# Substitutions in an antibody Fv against a DUF4160 protein

The target was a DUF4160 domain-containing protein from Cytophagales.

Target sequence: MPTVLYVNGYRFFFWMNEHEPIHIHVEKGKCHARIVLVPDIVVSYNHGFKRNEMRTIMDIIICNYEKIIQSWHNAFNK

Starting Fv, numbered sequentially along each chain: VH: QVQLVQSGAEVKKPGASVKVSCKASGYGVGFIGPHWVRQAPGQGLEWMGYISRNGSYIKYNEKFKGKATMTSDTSASTAYMELSSLRSDDTAVYYCARLMLDENSLAYWGQGTTVTVSS VL: DIVMTQSPSTLSASVGDRVTITCKASQSVGYSLAWYQQKPGKAPKLLISDASYLESGVPSRFSGSGSGTEFTLTISSLQPDDFATYFCQQYNYLPYTFGQGTKLEIK

Folding the sequences together gives this model.
């Protein structure tokens, strides 16, 4: 799975699942979350991240939104 | 921070229609669209549906299909809900509300738009 | 649709009392449960999310507990500002559904 971003120990990456909406996975330690990015940003699930960690994750996603979207298209030729 | 500002109160006759607006500002604007919730006088809250920020995805509560039509103007950060063929039991306060981006609860609410349907 | 049932429908209490409001879901909603406070003429205000997370700015006398099908909102020492109607809401499944409300009145 290609890493898209690595910030403050958070690894942001894509699953190899081109049939699902544009989304991003994030992990740190035992914690894992999936965030759908289009048409709206929606937390799909959150296993273990605390509220402040999820806020940090969302800030990173918002600040890098266009880069993440472009990386998705580059990775999946869409 | 996040604000949802709705259009003003409306008084309508049965059979008319009404269009309520919801203008969003603040954190997360442009990334997530609103939900619509109604509250009839002296009653509880009912989820009516959700529209994405660009209007490309809409989910209606089945109870309101055919009654409500949700639209969005992305450039104005404004969502709309139109109620058609108004009846007296459509009298309610209509709220727009939005999720927090970091979890899925309805944290931000507009002030409400009172729609009164009377002969 | 998931039916959310609150009890009691009306609760009379005095300042200083400990009060509890219960919310039951017709099937499991995990931790995806919110509590709202609503005063007449005002929009609902989110108090608790994720069943037990106290939202910023909400007094610490409010607490939430539960998971799955049964949830409780507790006010440990009732204050005058707390007389309002309270709603639970599940957000695990669409359509989102609310409890019918609990009106907390001054005795």
């Amino acid at each position: 799975m290609p890493t898209v971003l690595y910030v403050n120990g958070y690894r942001f990456f894509f699953w190899m699942n081109e049939h699902e909406p544009i989304h991003i996975h994030v992990e740190k330690g035992k914690c894992h979350a999936r965030i759908v990015l289009v048409p709206d940003i929606v937390v799909s699930y959150n296993h273990g991240f605390k509220r402040n960690e999820m806020r940090t994750i969302m800030d990173i996603i918002i600040c890098n939104y266009e880069k993440i979207i472009q990386s998705w298209h580059n990775a999946f030729n869409k | 921070q996040v604000q949802l500002v709705q259009s003003g109160a409306e008084v309508k006759k049965p059979g008319a229609s009404v269009k309520v607006s919801c203008k969003a500002s603040g954190y997360g604007v442009g990334f997530i669209g609103p939900h619509w919730v109604r509250q009839a006088p002296g009653q509880g809250l009912e989820w009516m549906g959700y529209i994405s920020r660009n209007g490309s995805y809409i989910k209606y509560n089945e109870k309101f299909k055919g009654k409500a039509t949700m639209t969005s103007d992305t450039s104005a950060s404004t969502a709309y809900m139109e109620l058609s063929s108004l009846r007296s039991d459509d009298t309610a306060v209509y709220y727009c509300a939005r999720l927090m981006l970091d979890e899925n609860s309805l944290a931000y609410w507009g002030q409400g738009t009172t729609v009164t349907v009377s002969s | 649709d998931i039916v959310m049932t609150q009890s009691p429908s009306t609760l009379s209490a005095s300042v200083g009392d400990r009060v509890t409001i219960t919310c039951k879901a017709s099937q499991s909603v995990g931790y995806s449960l919110a509590w709202y406070q609503q005063k007449p003429g005002k929009a609902p205000k989110l108090l608790i999310s994720d069943a037990s997370y106290l939202e910023s700015g909400v007094p610490s006398r409010f607490s939430g507990s539960g998971s799955g099908t049964e949830f409780t909102l507790t006010i440990s020492s009732l204050q005058p500002d707390d007389f309002a109607t309270y709603f639970c809401q599940q957000y695990n499944y669409l359509p989102y559904t609310f409890g019918q409300g609990t009106k907390l009145e001054i005795k």

All structures and binding effects described here were predicted by computation, and none was measured in an experiment.

## Trial 1: heavy-chain N104Y

Heavy-chain N104Y put tyrosine in place of a CDR-H3 asparagine that hydrogen-bonded to the backbone of target V43. Predicted affinity was lower, and the starting design remained the incumbent. The variant could not be placed reliably on the target, so its contacts offered no explanation. A bulky ring may have been hard to accommodate where a small amide had reached the backbone.

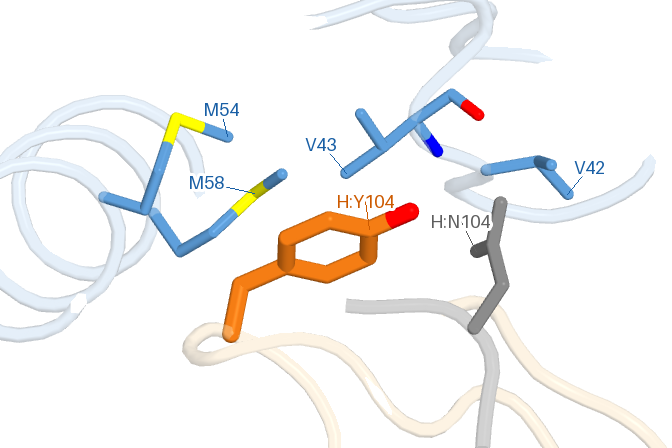
Heavy-chain N104Y laid onto the starting pose near target V42, V43, M54 and M58, with the old side chain gray, the new one orange and target residues blue. The close-ups each come from a single predicted structure, whose polar contacts are dashed; some don't hold up in repeat predictions, and the text doesn't count them.

## Trial 2: heavy-chain R53H

In CDR-H2, heavy-chain R53H replaced an arginine whose backbone hydrogen-bonded to target D40. The variant had higher predicted affinity and became the incumbent. Histidine kept that bond and added side-chain hydrogen bonds to target D40 and the backbone of target P39. Its compact ring, able to donate and accept hydrogen bonds, probably matched this loop better than the long, flexible arginine.

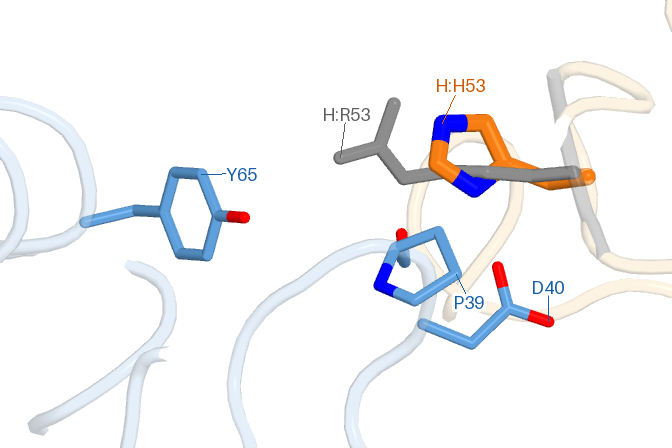
Heavy-chain R53H with target P39, D40 and Y65.

## Trial 3: heavy-chain Y57E and E103S

Heavy-chain Y57E changed a CDR-H2 tyrosine that grazed target P39, while heavy-chain E103S shortened a CDR-H3 glutamate resting against target R51. Together they gave higher predicted affinity, and both were carried forward. The new glutamate lay more fully against target P39, whereas the serine hardly reached target R51. A closer fit at the proline may have outweighed the reduced arginine contact, but neither substitution was tested alone.

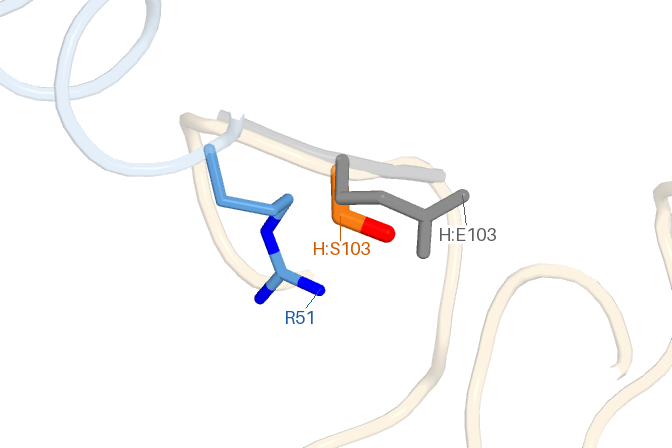
Heavy-chain E103S with target R51.

## Trial 4: heavy-chain G33H

Heavy-chain G33H added a side chain to a CDR-H1 glycine whose backbone hydrogen-bonded to target D40. Predicted affinity was far lower, and glycine was retained. Histidine preserved the backbone bond, pressed against target D40 and made its own hydrogen bond to it, but heavy-chain Y50 lost its bond to the same aspartate. The ring likely crowded a polar network that depended on the space glycine left open.

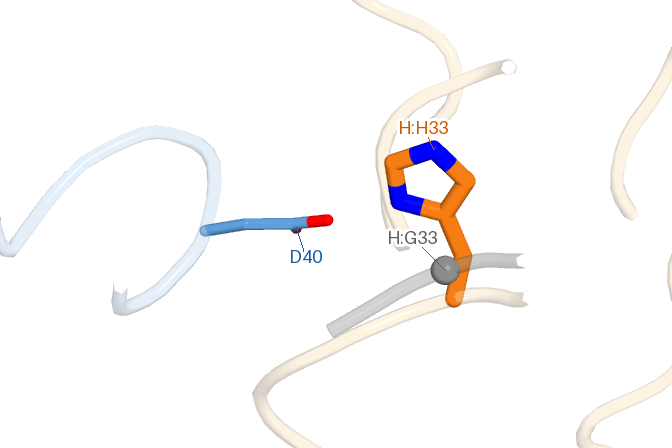
Heavy-chain G33H with target D40.

## Trial 5: heavy-chain I32R and light-chain S49Y

Heavy-chain I32R altered a CDR-H1 isoleucine lying against target D40, and light-chain S49Y altered a framework serine hydrogen-bonded to target R51. The pair was set aside because predicted affinity was lower.

The new arginine contacted target D40 and I41 and hydrogen-bonded to the latter's backbone. The tyrosine both bonded to and leaned on target R51. Meanwhile, heavy-chain L101 left target I41 and met target R55. Losing that hydrophobic pairing may have cost more than the new contacts supplied, although the effects of the substitutions could not be separated.

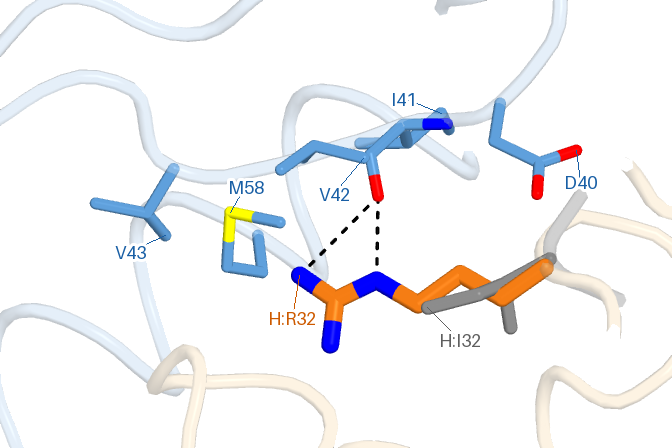
Heavy-chain I32R with target D40, I41, V42, V43 and M58.

## Trial 6: heavy-chain N104Y

Heavy-chain N104Y was tried on the updated incumbent, where the CDR-H3 asparagine still bonded to the backbone of target V43. Again predicted affinity came out lower, leaving the incumbent in place. This time tyrosine kept the hydrogen bond and also rested against target V43, but the salt bridge between heavy-chain D102 and target R51 disappeared. Accommodating the ring may have disturbed the rest of CDR-H3.

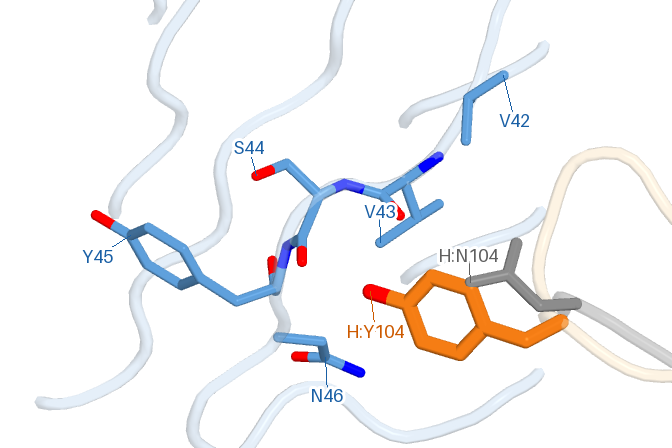
Heavy-chain N104Y with target V42, V43, S44, Y45 and N46.

## Trial 7: heavy-chain I51H and D102S

Heavy-chain I51H replaced a CDR-H2 residue in marginal contact with target D40. Alongside it, heavy-chain D102S replaced a CDR-H3 aspartate that formed a salt bridge with target R51 and touched target M54. With lower predicted affinity, this variant was dropped. The histidine remained marginal, and the serine kept the methionine contact without the salt bridge. Removing a negative charge beside a basic helix was a plausible cause, though the histidine could also have contributed.

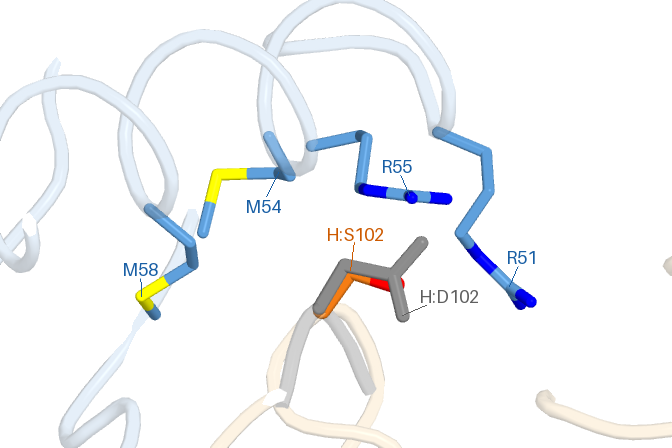
Heavy-chain D102S with target R51, M54, R55 and M58.

## Trial 8: heavy-chain L101V and light-chain D50E

Heavy-chain L101V trimmed a CDR-H3 leucine seated against target I41 and M58, while light-chain D50E lengthened a CDR-L2 aspartate that only brushed target R51. Predicted affinity was essentially unchanged, and neither was adopted. Valine retained target M58 but no longer reached target I41, and the glutamate found no lasting partner. The leucine's contact with target I41 thus seemed dispensable here, suggesting that its loss was not the whole explanation in trial 5.

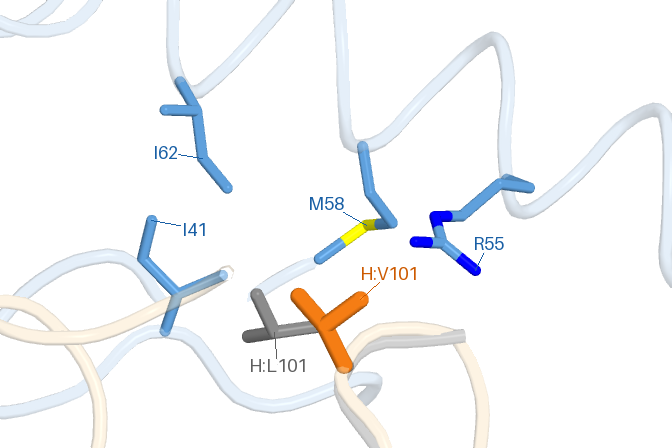
Heavy-chain L101V with target I41, R55, M58 and I62.

## Trial 9: heavy-chain S56G

Heavy-chain S56G removed the side chain of a CDR-H2 serine at the fringe of target P39. The result was lower predicted affinity, so serine stayed. Glycine made no persistent contact with the target. So faint a lost contact explained little, and the serine may instead have helped hold the shape of its own loop.

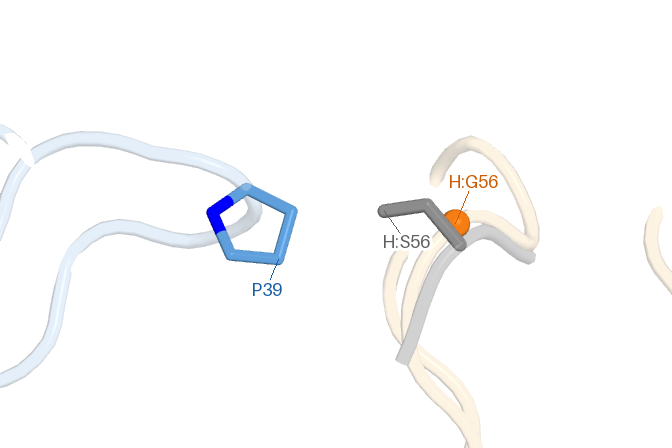
Heavy-chain S56G with target P39.

## Trial 10: heavy-chain N104W

Heavy-chain N104W placed tryptophan at the CDR-H3 position that hydrogen-bonded to the backbone of target V43. Predicted affinity was lower than the incumbent's, and the substitution was discarded. Tryptophan lay against target V42 and gave up the backbone bond, while heavy-chain Y27 gained a hydrogen bond to target R55. Taken with the tyrosine trials, this suggested that large aromatics suited the position poorly whether or not the backbone bond survived.

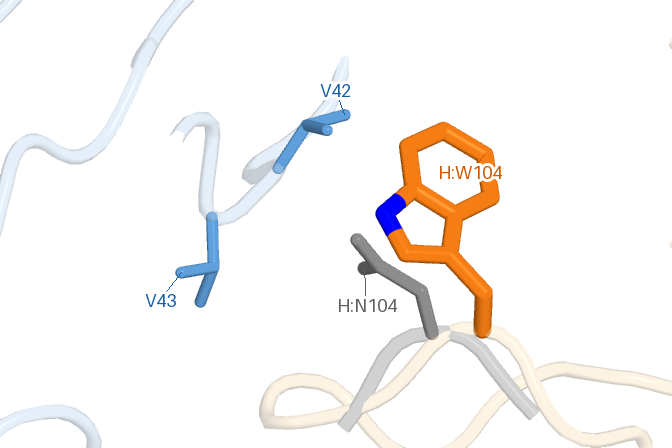
Heavy-chain N104W with target V42 and V43.

## Trial 11: heavy-chain F31L and S52A

Heavy-chain F31L changed a CDR-H1 phenylalanine that nestled among target I41, I62 and Y65 and shared a backbone-to-backbone hydrogen bond with target I41. Heavy-chain S52A changed a CDR-H2 serine touching target P39. The incumbent held, as the pair had lower predicted affinity.

Leucine kept the backbone bond and the isoleucine contacts but lost target Y65, and alanine still met target P39. The missing aromatic contact was the most visible candidate for the cost, though an effect of removing the serine hydroxyl could not be excluded.

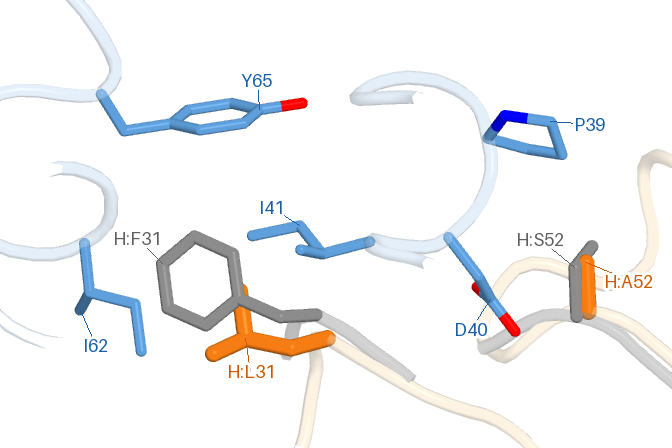
Heavy-chain F31L and S52A with target P39, D40, I41, I62 and Y65.

## Trial 12: heavy-chain S56L

Heavy-chain S56L put a larger, hydrophobic residue in place of the CDR-H2 serine that skimmed target P39. Predicted affinity was lower, and the incumbent stood. Despite its greater reach, leucine formed no stable target contact. Since glycine had also fallen short, a small polar residue probably suited this loop best, for reasons the interface contacts did not reveal.

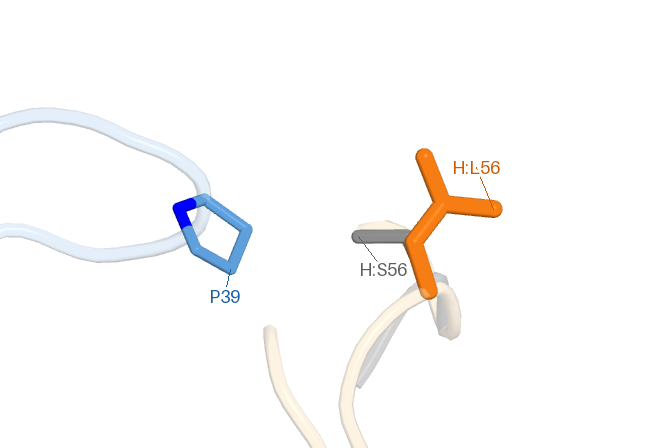
Heavy-chain S56L with target P39.

## Trial 13: heavy-chain D102E

Heavy-chain D102E extended the CDR-H3 acid that formed a salt bridge with target R51 and lay against target M54. Higher predicted affinity made this variant the incumbent. Glutamate ran along target R51, M54 and R55, with its salt bridge now to R55, and heavy-chain M100 settled against target R51. The extra methylene apparently let the side chain cover more of the helix while still pairing its charge.

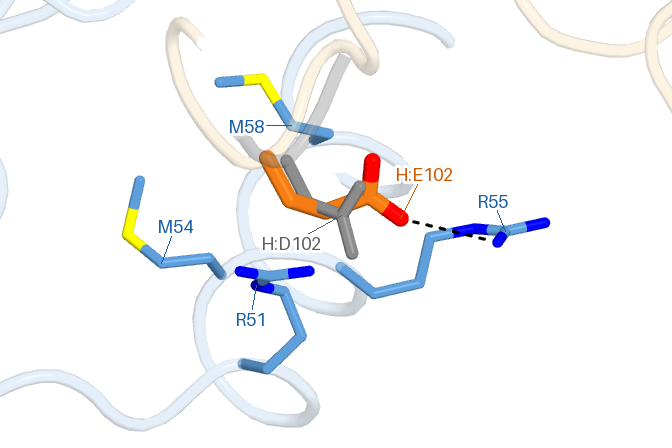
Heavy-chain D102E with target R51, M54, R55 and M58.

## Trial 14: light-chain Y53F

Light-chain Y53F took the hydroxyl off a CDR-L2 tyrosine resting on target R51. Predicted affinity stayed about level, and tyrosine was kept. Phenylalanine made the same contact, while elsewhere heavy-chain Y27 gained packing against target D59. The ring therefore seemed sufficient for the arginine contact, with little help from the hydroxyl.

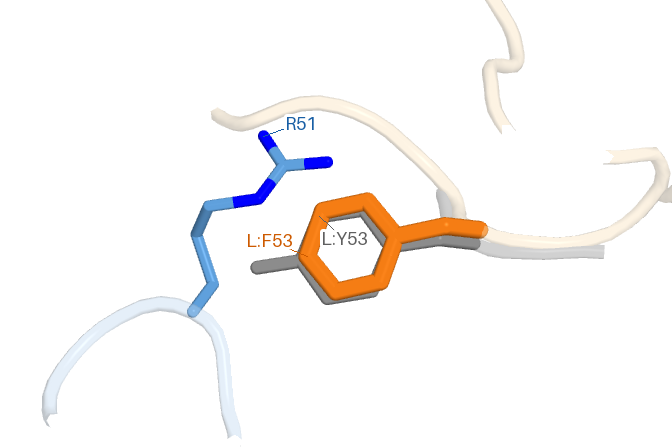
Light-chain Y53F with target R51.

## Trial 15: heavy-chain Y27D and M100W

Heavy-chain Y27D replaced a CDR-H1 tyrosine that lay against target R55 and I62 and hydrogen-bonded to target R55 and D59, including the latter's backbone. Heavy-chain M100W enlarged a CDR-H3 methionine touching target R51. Predicted affinity was much lower, and both were rejected.

The aspartate had no sustained target contact, and tryptophan only grazed target R51. Heavy-chain I32 and L101 also lost their respective contacts with target D40 and I41. Replacing a well-connected ring with a short acid near target D59 probably did much of the damage, but the tryptophan's bulk may have shared in it.

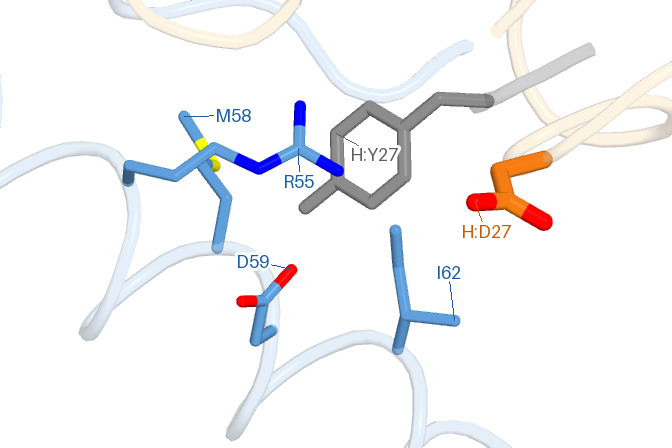
Heavy-chain Y27D with target R55, M58, D59 and I62.

## Final design and target preferences

The best design was the incumbent from trial 13, carrying heavy-chain R53H, Y57E, D102E and E103S. Its predicted affinity was far higher than that of the starting Fv, and its interface was modelled with confidence.

Final Fv: VH: QVQLVQSGAEVKKPGASVKVSCKASGYGVGFIGPHWVRQAPGQGLEWMGYISHNGSEIKYNEKFKGKATMTSDTSASTAYMELSSLRSDDTAVYYCARLMLESNSLAYWGQGTTVTVSS VL: DIVMTQSPSTLSASVGDRVTITCKASQSVGYSLAWYQQKPGKAPKLLISDASYLESGVPSRFSGSGSGTEFTLTISSLQPDDFATYFCQQYNYLPYTFGQGTKLEIK

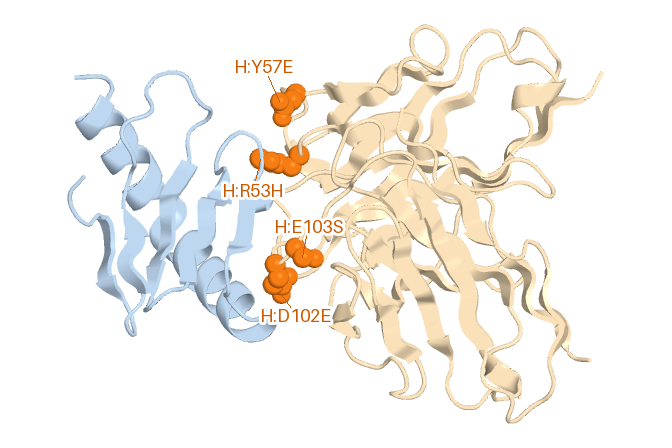
The final complex, with the target pale blue, the binder pale orange and side chains that differ from the start as orange spheres.

Around the target loop from P39 to I41, the predictions favored compact hydrogen-bonding partners with room to fit: histidine at heavy-chain 53, and glycine at heavy-chain 33, which left heavy-chain Y50 bonded to target D40. Serine was preferred to glycine or leucine at heavy-chain 56. Aromatics at heavy-chain 27 and 31 engaged the helical surface around target I62, although the evidence for each came from paired substitutions. Heavy-chain E57 and S103 were likewise favored only as a pair.

Beside target R51 and R55, the predictions favored an acid at heavy-chain 102, with glutamate ahead of aspartate. Light-chain S49 and E55 supplied polar partners for target R51, and either tyrosine or phenylalanine served at light-chain 53. An aliphatic residue at heavy-chain 101 covered target M58, and asparagine at heavy-chain 104 met the strand backbone at target V43. The clearest things to avoid were histidine at heavy-chain 33 and large aromatics at heavy-chain 104, which could make new contacts yet gave lower predicted affinity.